# Swapping side chains on a nanobody against a DUF4224 protein

The target is a DUF4224 domain-containing protein from Oxalobacteraceae, and its sequence here may cover just one domain.

Target sequence: MSDLALSDQEVIDLTHYRRAAEQLRVLKEMGVPATRLHDNTVRVLRMHLIHPATMPAAPAPVRKSARK

Starting nanobody: QVQLVESGGGLVQAGGSLRLACIASGRTDNTNIEAWFRQAPGKEREFVAAIFLSIGSTYYGESVKGRFTISRDNAKNTVYLQMNRLKPEDTAVYFCAALAFDIDSGGKPQKYYFWGQGTQVTVSS

Modelled complex:
Amino acid sequence: MSDLALSDQEVIDLTHYRRAAEQLRVLKEMGVPATRLHDNTVRVLRMHLIHPATMPAAPAPVRKSARK
Amino acid sequence: QVQLVESGGGLVQAGGSLRLACIASGRTDNTNIEAWFRQAPGKEREFVAAIFLSIGSTYYGESVKGRFTISRDNAKNTVYLQMNRLKPEDTAVYFCAALAFDIDSGGKPQKYYFWGQGTQVTVSS
Repeated sequence: MSDLALSDQEVIDLTHYRRAAEQLRVLKEMGVPATRLHDNTVRVLRMHLIHPATMPAAPAPVRKSARK
Repeated sequence: QVQLVESGGGLVQAGGSLRLACIASGRTDNTNIEAWFRQAPGKEREFVAAIFLSIGSTYYGESVKGRFTISRDNAKNTVYLQMNRLKPEDTAVYFCAALAFDIDSGGKPQKYYFWGQGTQVTVSS
């Protein structure tokens, strides 16, 4: 088994849903690639959350060099 | 909002050890994953390690597997990176990062990444 995919429990913990349809909806809305498998579980790769290529950047600054 | 502060960086001889800490403050109750990345001068940022906070599962980059250990102290809102058998190629600025999933805020589900400022680790030969 590859350590590259989230466990079923991790997907539940991240999405707050146990049902695959709701998990997929939430992941899609957050822009996280996900696939429903034959056993009705949802596969999410860790790389789509924490890999440098997904460019995990800080949110844009609330203000840029703002001055009063 | 989540603020992350790294500490524990420094100069160490090859073969030595360092322990980095990432102290989280602010609204940390939505944080699901904390991770370490590193970047050496002239190189791309590299994933080092991550911990999924709800169940404590861990994941490591291939170059550090077996030498580095990520762990969490829930009482202190602190994630540690224990770095053993350090090599000169481990020299880099190490960044702590956090990923928060905003599911229940009444709006569209969103994910957010937060970064620390970085701490320098230098491994001399």

The site is largely helical. It combines the target's hydrophobic Leu14, Val26, Met30, Leu49 and Ile50 with its charged Glu10, Asp13, Glu29 and Arg46. Residues are numbered sequentially along each chain, not by an antibody scheme.

All structures and binding changes here are computed, and none has been checked by measurement. Each trial makes one or more swaps in the reference, the best design so far, which is initially the starting nanobody.

## Trial 1: S54D

The binder's Ser54, in CDR2, hydrogen-bonds to target Asp13 and rests against it. How does S54D affect recognition of the target?

Prediction: Recognition looks essentially the same, so the reference stays.

Asp54 puts a negative charge beside the target's negative Asp13. The binder's Phe52 and Ile55 gain packing while its Tyr59 loses some, and the gains may offset the repulsion.

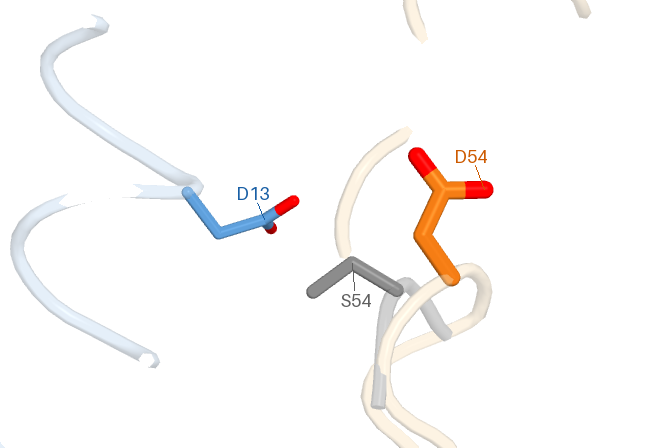
S54D beside target Asp13, with the old side chain gray, the new one orange and the target blue, as in every close-up. Only one of the repeated predictions is pictured each time, with dashes for its possible hydrogen bonds; only those that persist from model to model count as bonds in the text.

## Trial 2: N32K + F52I + Y59N

The binder's Asn32, in CDR1, touches target Leu14. Its CDR2 residue Phe52 meets target Leu6, Glu10 and Arg46, and its Tyr59 meets target Asp3, Arg46 and Ile50. Are these swaps likely to reinforce the interaction?

Prediction: No, they likely undermine it severely.

The model cannot place this variant reliably. Losing both aromatic rings is a plausible cause, but no single swap can be blamed.

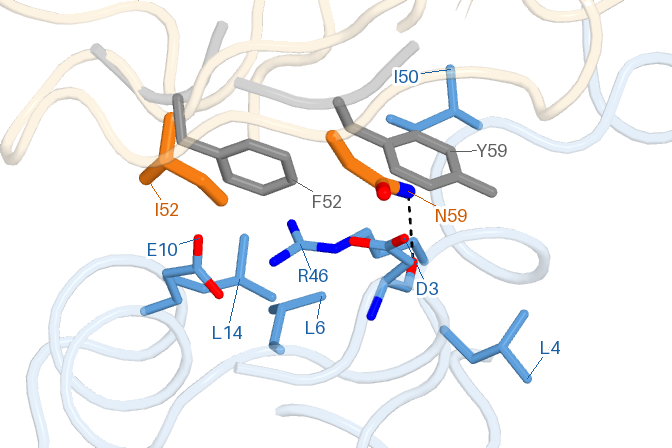
F52I and Y59N with target residues including Leu6, Glu10, Arg46 and Ile50.

## Trial 3: F52Y + S57A + Y112G

Near Phe52, the binder's Ser57 hydrogen-bonds to target Glu10. Its Tyr112, in CDR3, has no lasting target contact. Would binding suffer with these swaps?

Prediction: Yes, binding would suffer badly.

No dependable pose emerges. The added hydroxyl at 52, the missing hydroxyl at 57 and a floppier CDR3 could each contribute.

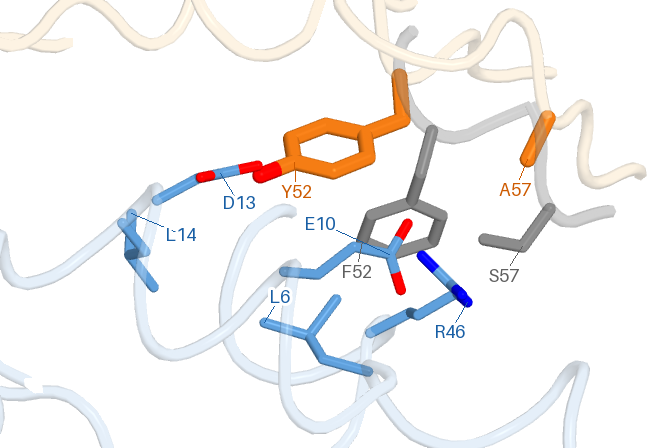
F52Y and S57A with target Leu6, Glu10, Asp13, Leu14 and Arg46.

## Trial 4: Y59K

The binder's Tyr59 lies against target Asp3, Arg46 and Ile50. Would skipping Y59K mean missing a better binder?

Prediction: No, binding declines sharply.

The pose becomes uncertain. Lysine probably makes a poor substitute for a broad ring here, and it brings positive charge toward target Arg46.

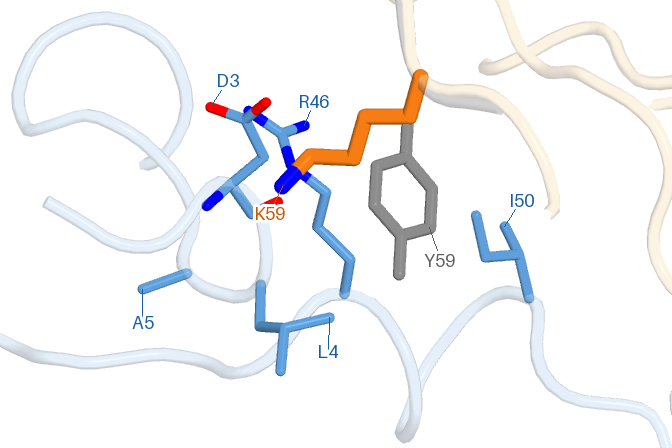
Y59K, laid onto the earlier design's pose, near target Asp3, Arg46 and Ile50.

## Trial 5: S57N + Q110D + Y113L

The binder's Ser57 bonds to target Glu10, and its Gln110 only grazes target Met30. Its Tyr113, in CDR3, hydrogen-bonds to the backbone of target Leu49 and leans on target Pro56. Weaker or stronger with these swaps?

Prediction: Much weaker.

There is no trustworthy pose to inspect. Hydrogen-bonding side chains change in both CDR2 and CDR3, and their effects cannot be separated.

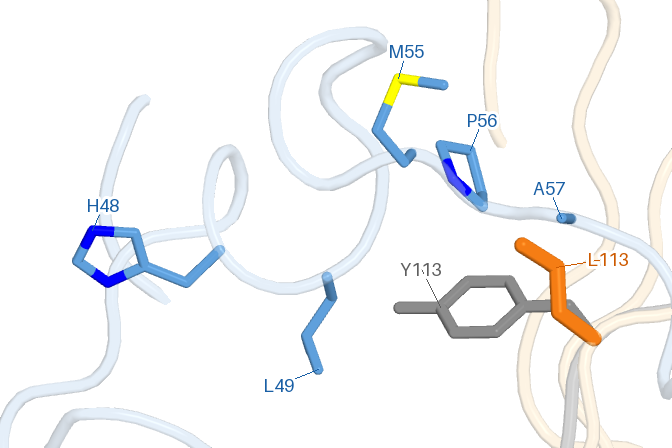
Y113L, laid onto the earlier design's pose, near target His48, Leu49, Met55 and Pro56.

## Trial 6: Y113N

Here the binder's Tyr113, the partner of target Leu49 and Pro56, changes alone. Which binds more tightly, the Y113N variant or the reference?

Prediction: The reference, by a wide margin.

The variant finds no convincing placement. Asparagine can form hydrogen bonds, but is probably too small to span the space a ring covers.

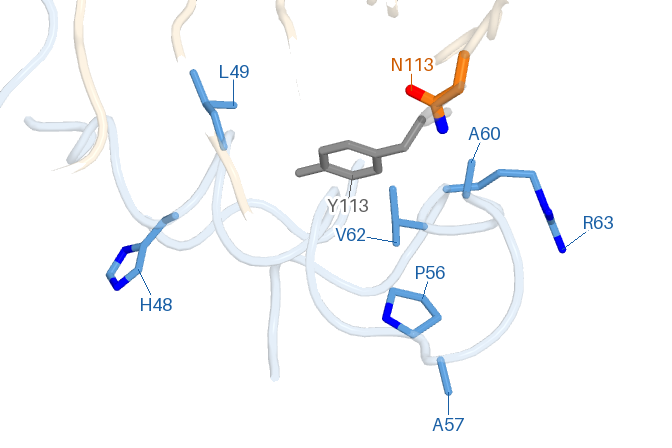
Y113N with target residues including His48, Leu49 and Pro56.

## Trial 7: F52L

The binder's Phe52 sits against target Leu6, Glu10 and Arg46. What does F52L do to recognition?

Prediction: Recognition suffers greatly.

The model settles on no clear pose. Leucine is still hydrophobic, which suggests that the size and flat shape of phenylalanine matter.

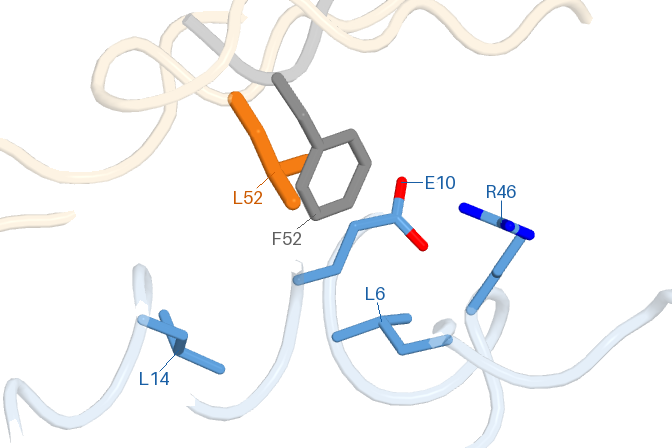
F52L with target Leu6, Glu10, Leu14 and Arg46.

## Trial 8: I55T + Q110G + Y113Q

The binder's Ile55 touches target Glu10, its Gln110 brushes target Met30, and its Tyr113 holds target Leu49 and Pro56. Is this combination likely to strengthen the interaction?

Prediction: No, it likely weakens it heavily.

The placement is again unreliable. Losing the ring at 113 fits the Y113N result, though the other swaps may share responsibility.

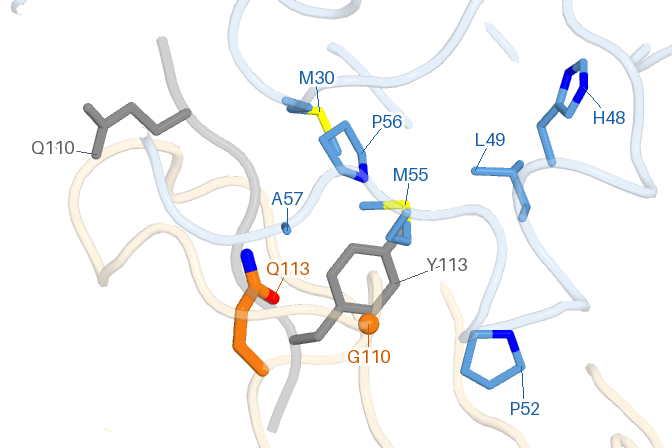
Y113Q and Q110G with target residues including Met30, Leu49 and Pro56.

## Trial 9: Y59W + D102T + I103G

The binder's Tyr59 contacts target Asp3, Arg46 and Ile50. In CDR3, its Asp102 has no regular partner, while its Ile103 touches target Thr15, His16 and Met30. Would these swaps harm binding?

Prediction: No, binding would improve, and this variant becomes the reference.

Trp59 lies against target Arg46 and Ile50, while Thr102 and Gly103 make no stable contact. The binder's Ala35 now reaches target Ile50, and its Asp104 loses a hydrogen bond to target His16. A larger ring could suit the flat end of an arginine, but the credit belongs to the set.

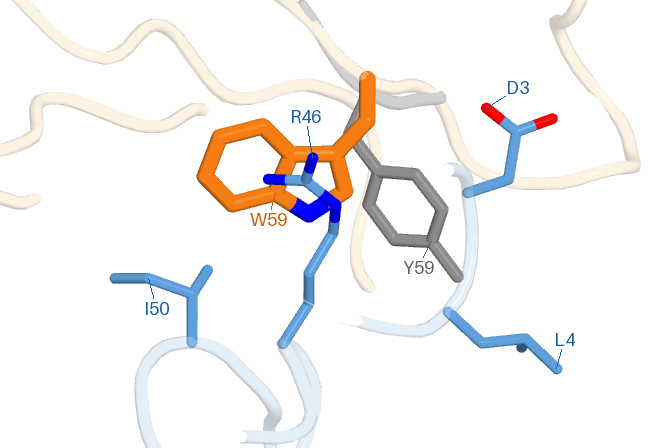
Y59W with target Asp3, Leu4, Arg46 and Ile50.

## Trial 10: K111D

The binder's Lys111, in CDR3, hydrogen-bonds to the backbone of target Met30 and touches target Val32. Would leaving out K111D forfeit a better binder?

Prediction: No, binding declines.

Asp111 loses hold of the target, although the binder's Tyr112 gains a hydrogen bond to target Glu29. Short, negative aspartate cannot donate a hydrogen bond to a backbone carbonyl, which likely explains the loss.

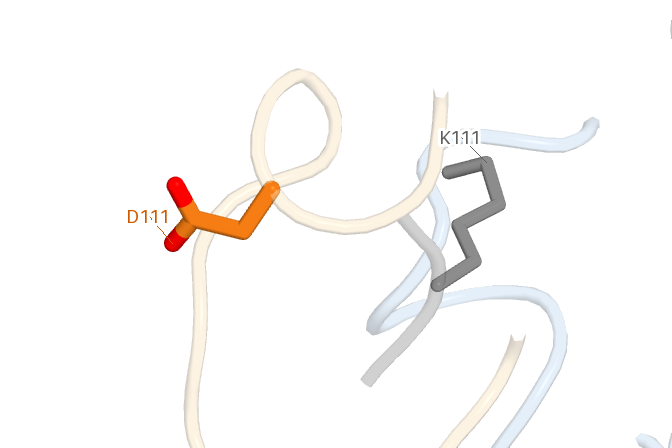
K111D, with the old binder laid onto the new pose and no target residue close enough to draw.

## Trial 11: F101P

The binder's Phe101, in CDR3, nestles against target Leu14 and Met30. Weaker or stronger with F101P?

Prediction: Weaker.

Pro101 keeps both partners, but the pose shifts. The binder's Ile33 and Ala35 leave target Ile50, while its Asn32 gains hydrogen bonds. Proline's smaller surface and constrained backbone may seat the loop less well.

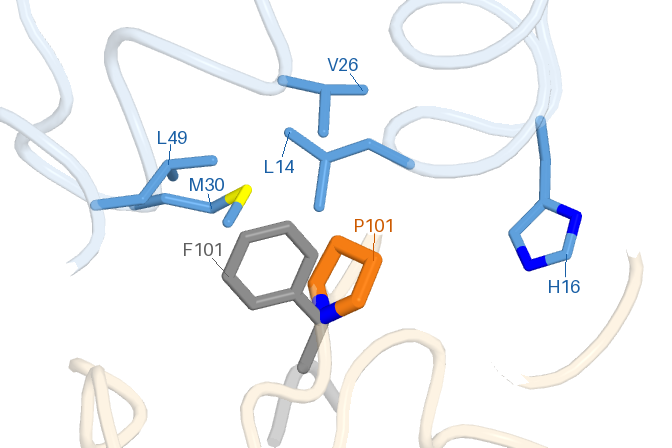
F101P with target Leu14, His16, Val26, Met30 and Leu49.

## Trial 12: I33Q + F101Y + Y113M

In the reference, the binder's Ile33 touches target Ile50, and its Phe101 touches target Leu14 and Met30. Its Tyr113 engages target Leu49, Met55 and Pro56. Which binds more tightly, this variant or the reference?

Prediction: The reference, by far.

No reliable complex is found. Polar groups enter hydrophobic contacts and position 113 loses its ring, any of which could be costly.

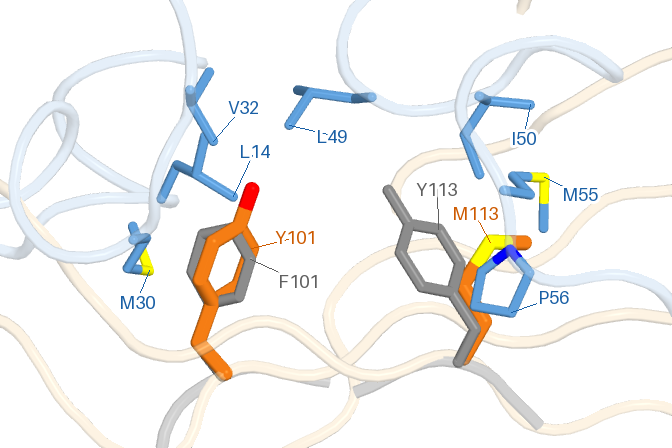
F101Y and Y113M, laid onto the earlier design's pose, near target Leu14, Met30, Leu49 and Pro56.

## Trial 13: K111R

The binder's Lys111 reaches the backbone of target Met30 and the side of target Val32. How does K111R affect recognition?

Prediction: Recognition improves, making this the new reference.

Arg111 keeps those contacts and also hydrogen-bonds to the backbones of target Gly31 and His48. The binder's Asn32 gains bonds to target Asp13, though some packing on target Ile50 goes. Arginine's branched tip can donate in several directions, which probably suits this cluster of carbonyls and fits the result with aspartate.

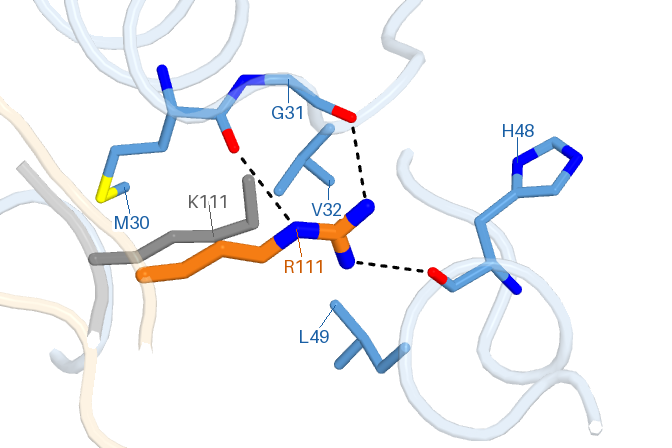
K111R with target Met30, Gly31, Val32, His48 and Leu49.

## Trial 14: F114L

The binder's Phe114, at the end of CDR3, has no persistent target contact. Is F114L likely to reinforce the interaction?

Prediction: No, it likely undermines it.

Leu114 has no lasting partner either, so the contacts do not explain the drop. The ring may support the loop from within.

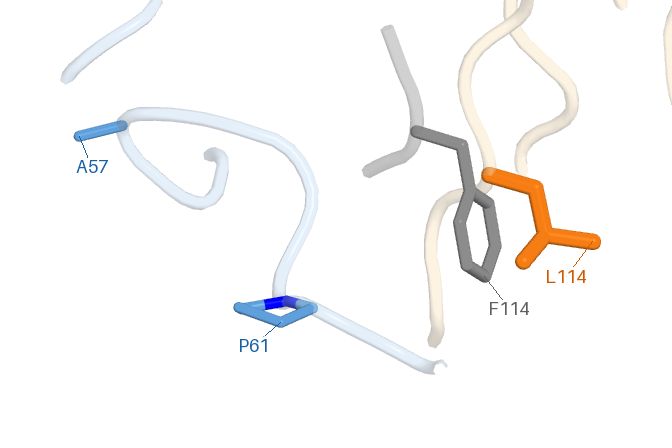
F114L with target Ala57 and Pro61.

## Trial 15: Y112M

The binder's Tyr112 now rests on Arg63 in the target's tail. Would binding suffer with Y112M?

Prediction: No, it would hold steady, and the reference is kept.

Met112 gives up that contact, and the binder's Arg111 loses its bond to target Met30. The tail contact seems to contribute little.

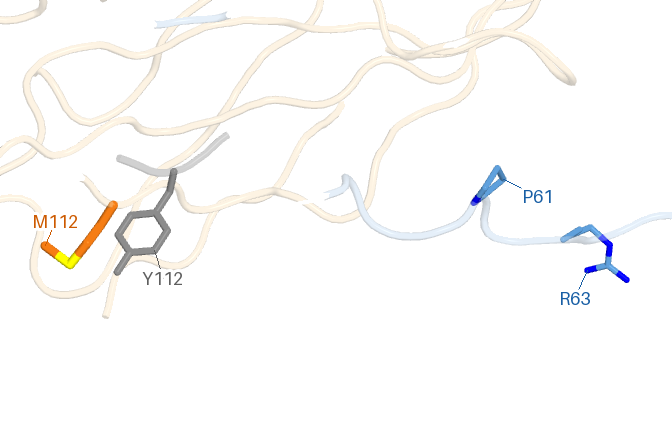
Y112M with target Pro61 and Arg63.

## Trial 16: D104G + P109D + Y113F

The binder's Asp104 hydrogen-bonds to target Tyr17 and forms a salt bridge with target Arg25. Its Pro109 fits against target Val26, Glu29 and Met30, and its Tyr113 bonds to the backbone of target Leu49. Would passing over these swaps mean missing a better binder?

Prediction: No, binding falls steeply.

The pose shifts, Gly104 and Asp109 lose their grip, and Phe113 rests on target Met55. The lost salt bridge and an acid introduced near target Glu29 are plausible causes, but no swap is isolated.

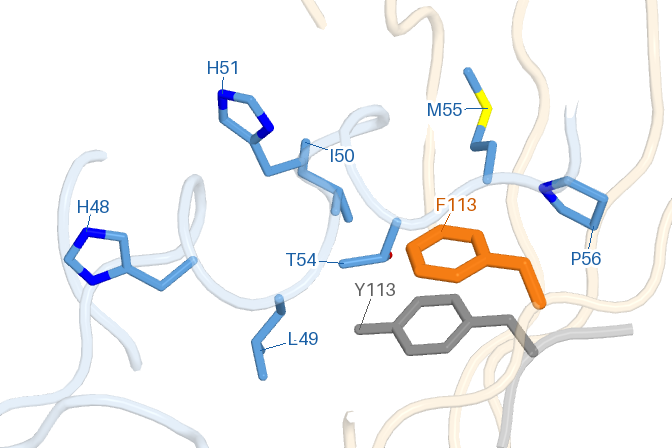
Y113F with target residues including Leu49, Met55 and Pro56.

## Trial 17: Y113H

The binder's Tyr113 hydrogen-bonds to the backbone of target Leu49. Weaker or stronger with Y113H?

Prediction: Neither, so the reference stands.

His113 loses the bond but lies against target Met55 and Pro56. In this reference, at least, the bond appears dispensable when a ring supplies packing, something asparagine could not offer.

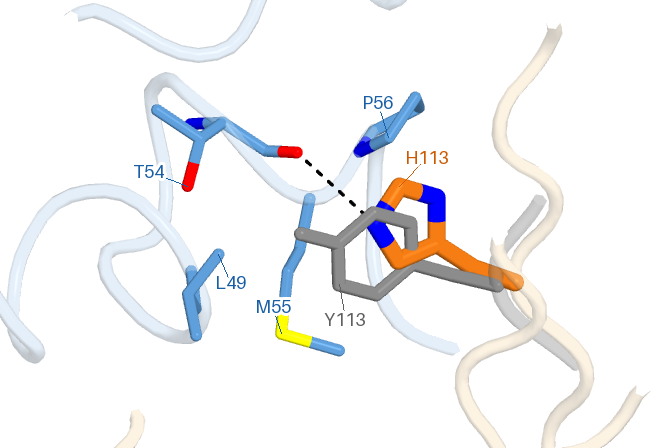
Y113H, with the old binder laid onto the new pose, near target Leu49, Thr54, Met55 and Pro56.

## Trial 18: A100V

The binder's Ala100, in CDR3, makes no consistent contact with the target. Which binds more tightly, the A100V variant or the reference?

Prediction: The A100V variant, which becomes the reference.

Val100 also stays clear of the target. The binder's Trp59 leaves target Ile50 and its Asp104 nears the like-charged target Glu29, so the contacts do not account for the gain. Valine may stiffen the loop.

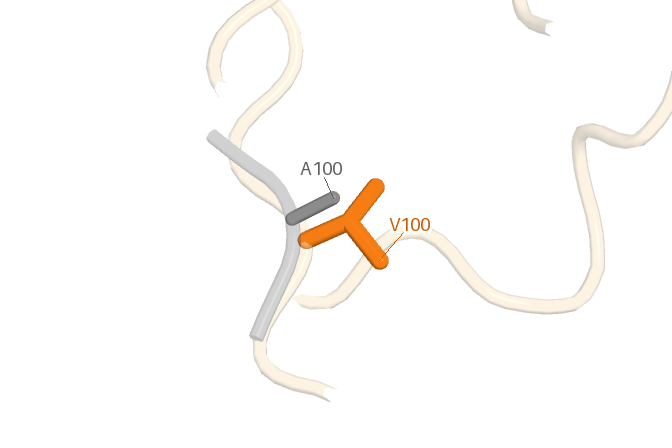
A100V, with no target residue close enough to draw.

## Trial 19: F52M

The binder's Phe52 now spans target Leu6, Glu10, Asp13 and Leu14. What is the effect of F52M on recognition?

Prediction: Recognition suffers severely.

Met52 retains only target Glu10. The binder's Asn32 loses its hydrogen bonds to target Asp13, although its Ser54 gains one. Like leucine, methionine apparently cannot fill the space as the ring does.

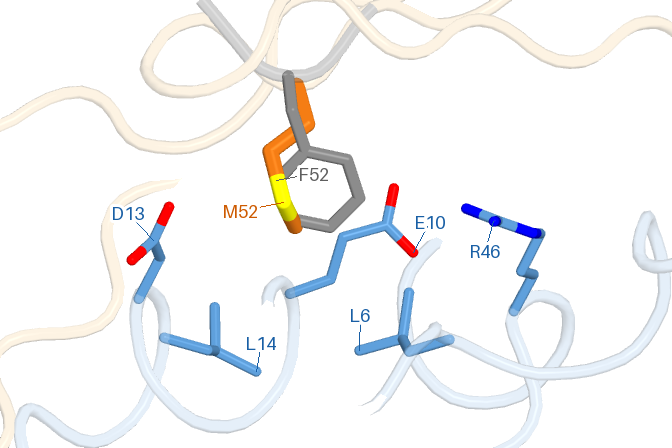
F52M with target Leu6, Glu10, Asp13, Leu14 and Arg46.

## The best design

The best design carries Y59W + A100V + D102T + I103G + K111R. It is predicted to bind far better than the starting nanobody, with a confidently modelled interface.

Final nanobody: QVQLVESGGGLVQAGGSLRLACIASGRTDNTNIEAWFRQAPGKEREFVAAIFLSIGSTWYGESVKGRFTISRDNAKNTVYLQMNRLKPEDTAVYFCAALVFTGDSGGKPQRYYFWGQGTQVTVSS

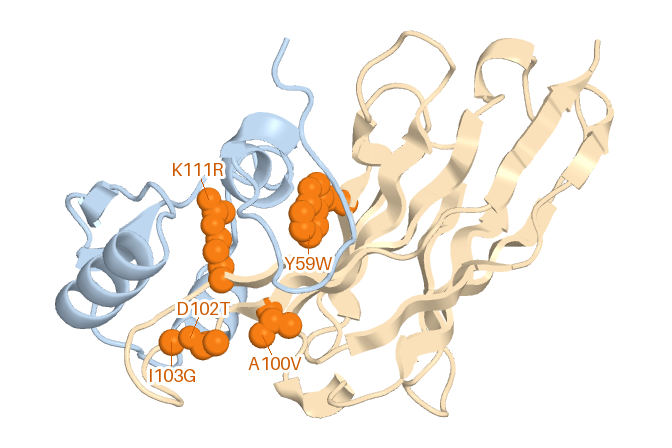
The final complex, with the target pale blue, the binder pale orange and the side chains that differ from the start as orange spheres.

## What this target wants from a binder

The predictions favor aromatic rings at several binder positions. Phe52 covers target Leu6, Glu10, Asp13 and Leu14, and Phe101 covers target Leu14, Met30, Val32 and Leu49. Position 59 suits tyrosine or tryptophan against target Arg46, though tryptophan was tried only alongside other swaps. Position 113 accepts tyrosine or histidine beside target Met55 and Pro56.

They also favor a long hydrogen-bond donor at binder position 111, with arginine the best tried, facing the backbones of target Met30, Gly31 and His48. The best model keeps the binder's Ser57 on target Glu10, its Asp104 on target Tyr17 and Arg25, and its Pro109 on target Val26 and Met30, although none was tested alone. Away from direct contact, the predictions prefer Val100 and Phe114 in the binder.

The swaps expected to weaken binding, and so to avoid, are leucine or methionine at 52, lysine at 59, proline at 101, aspartate at 111, asparagine at 113 and leucine at 114.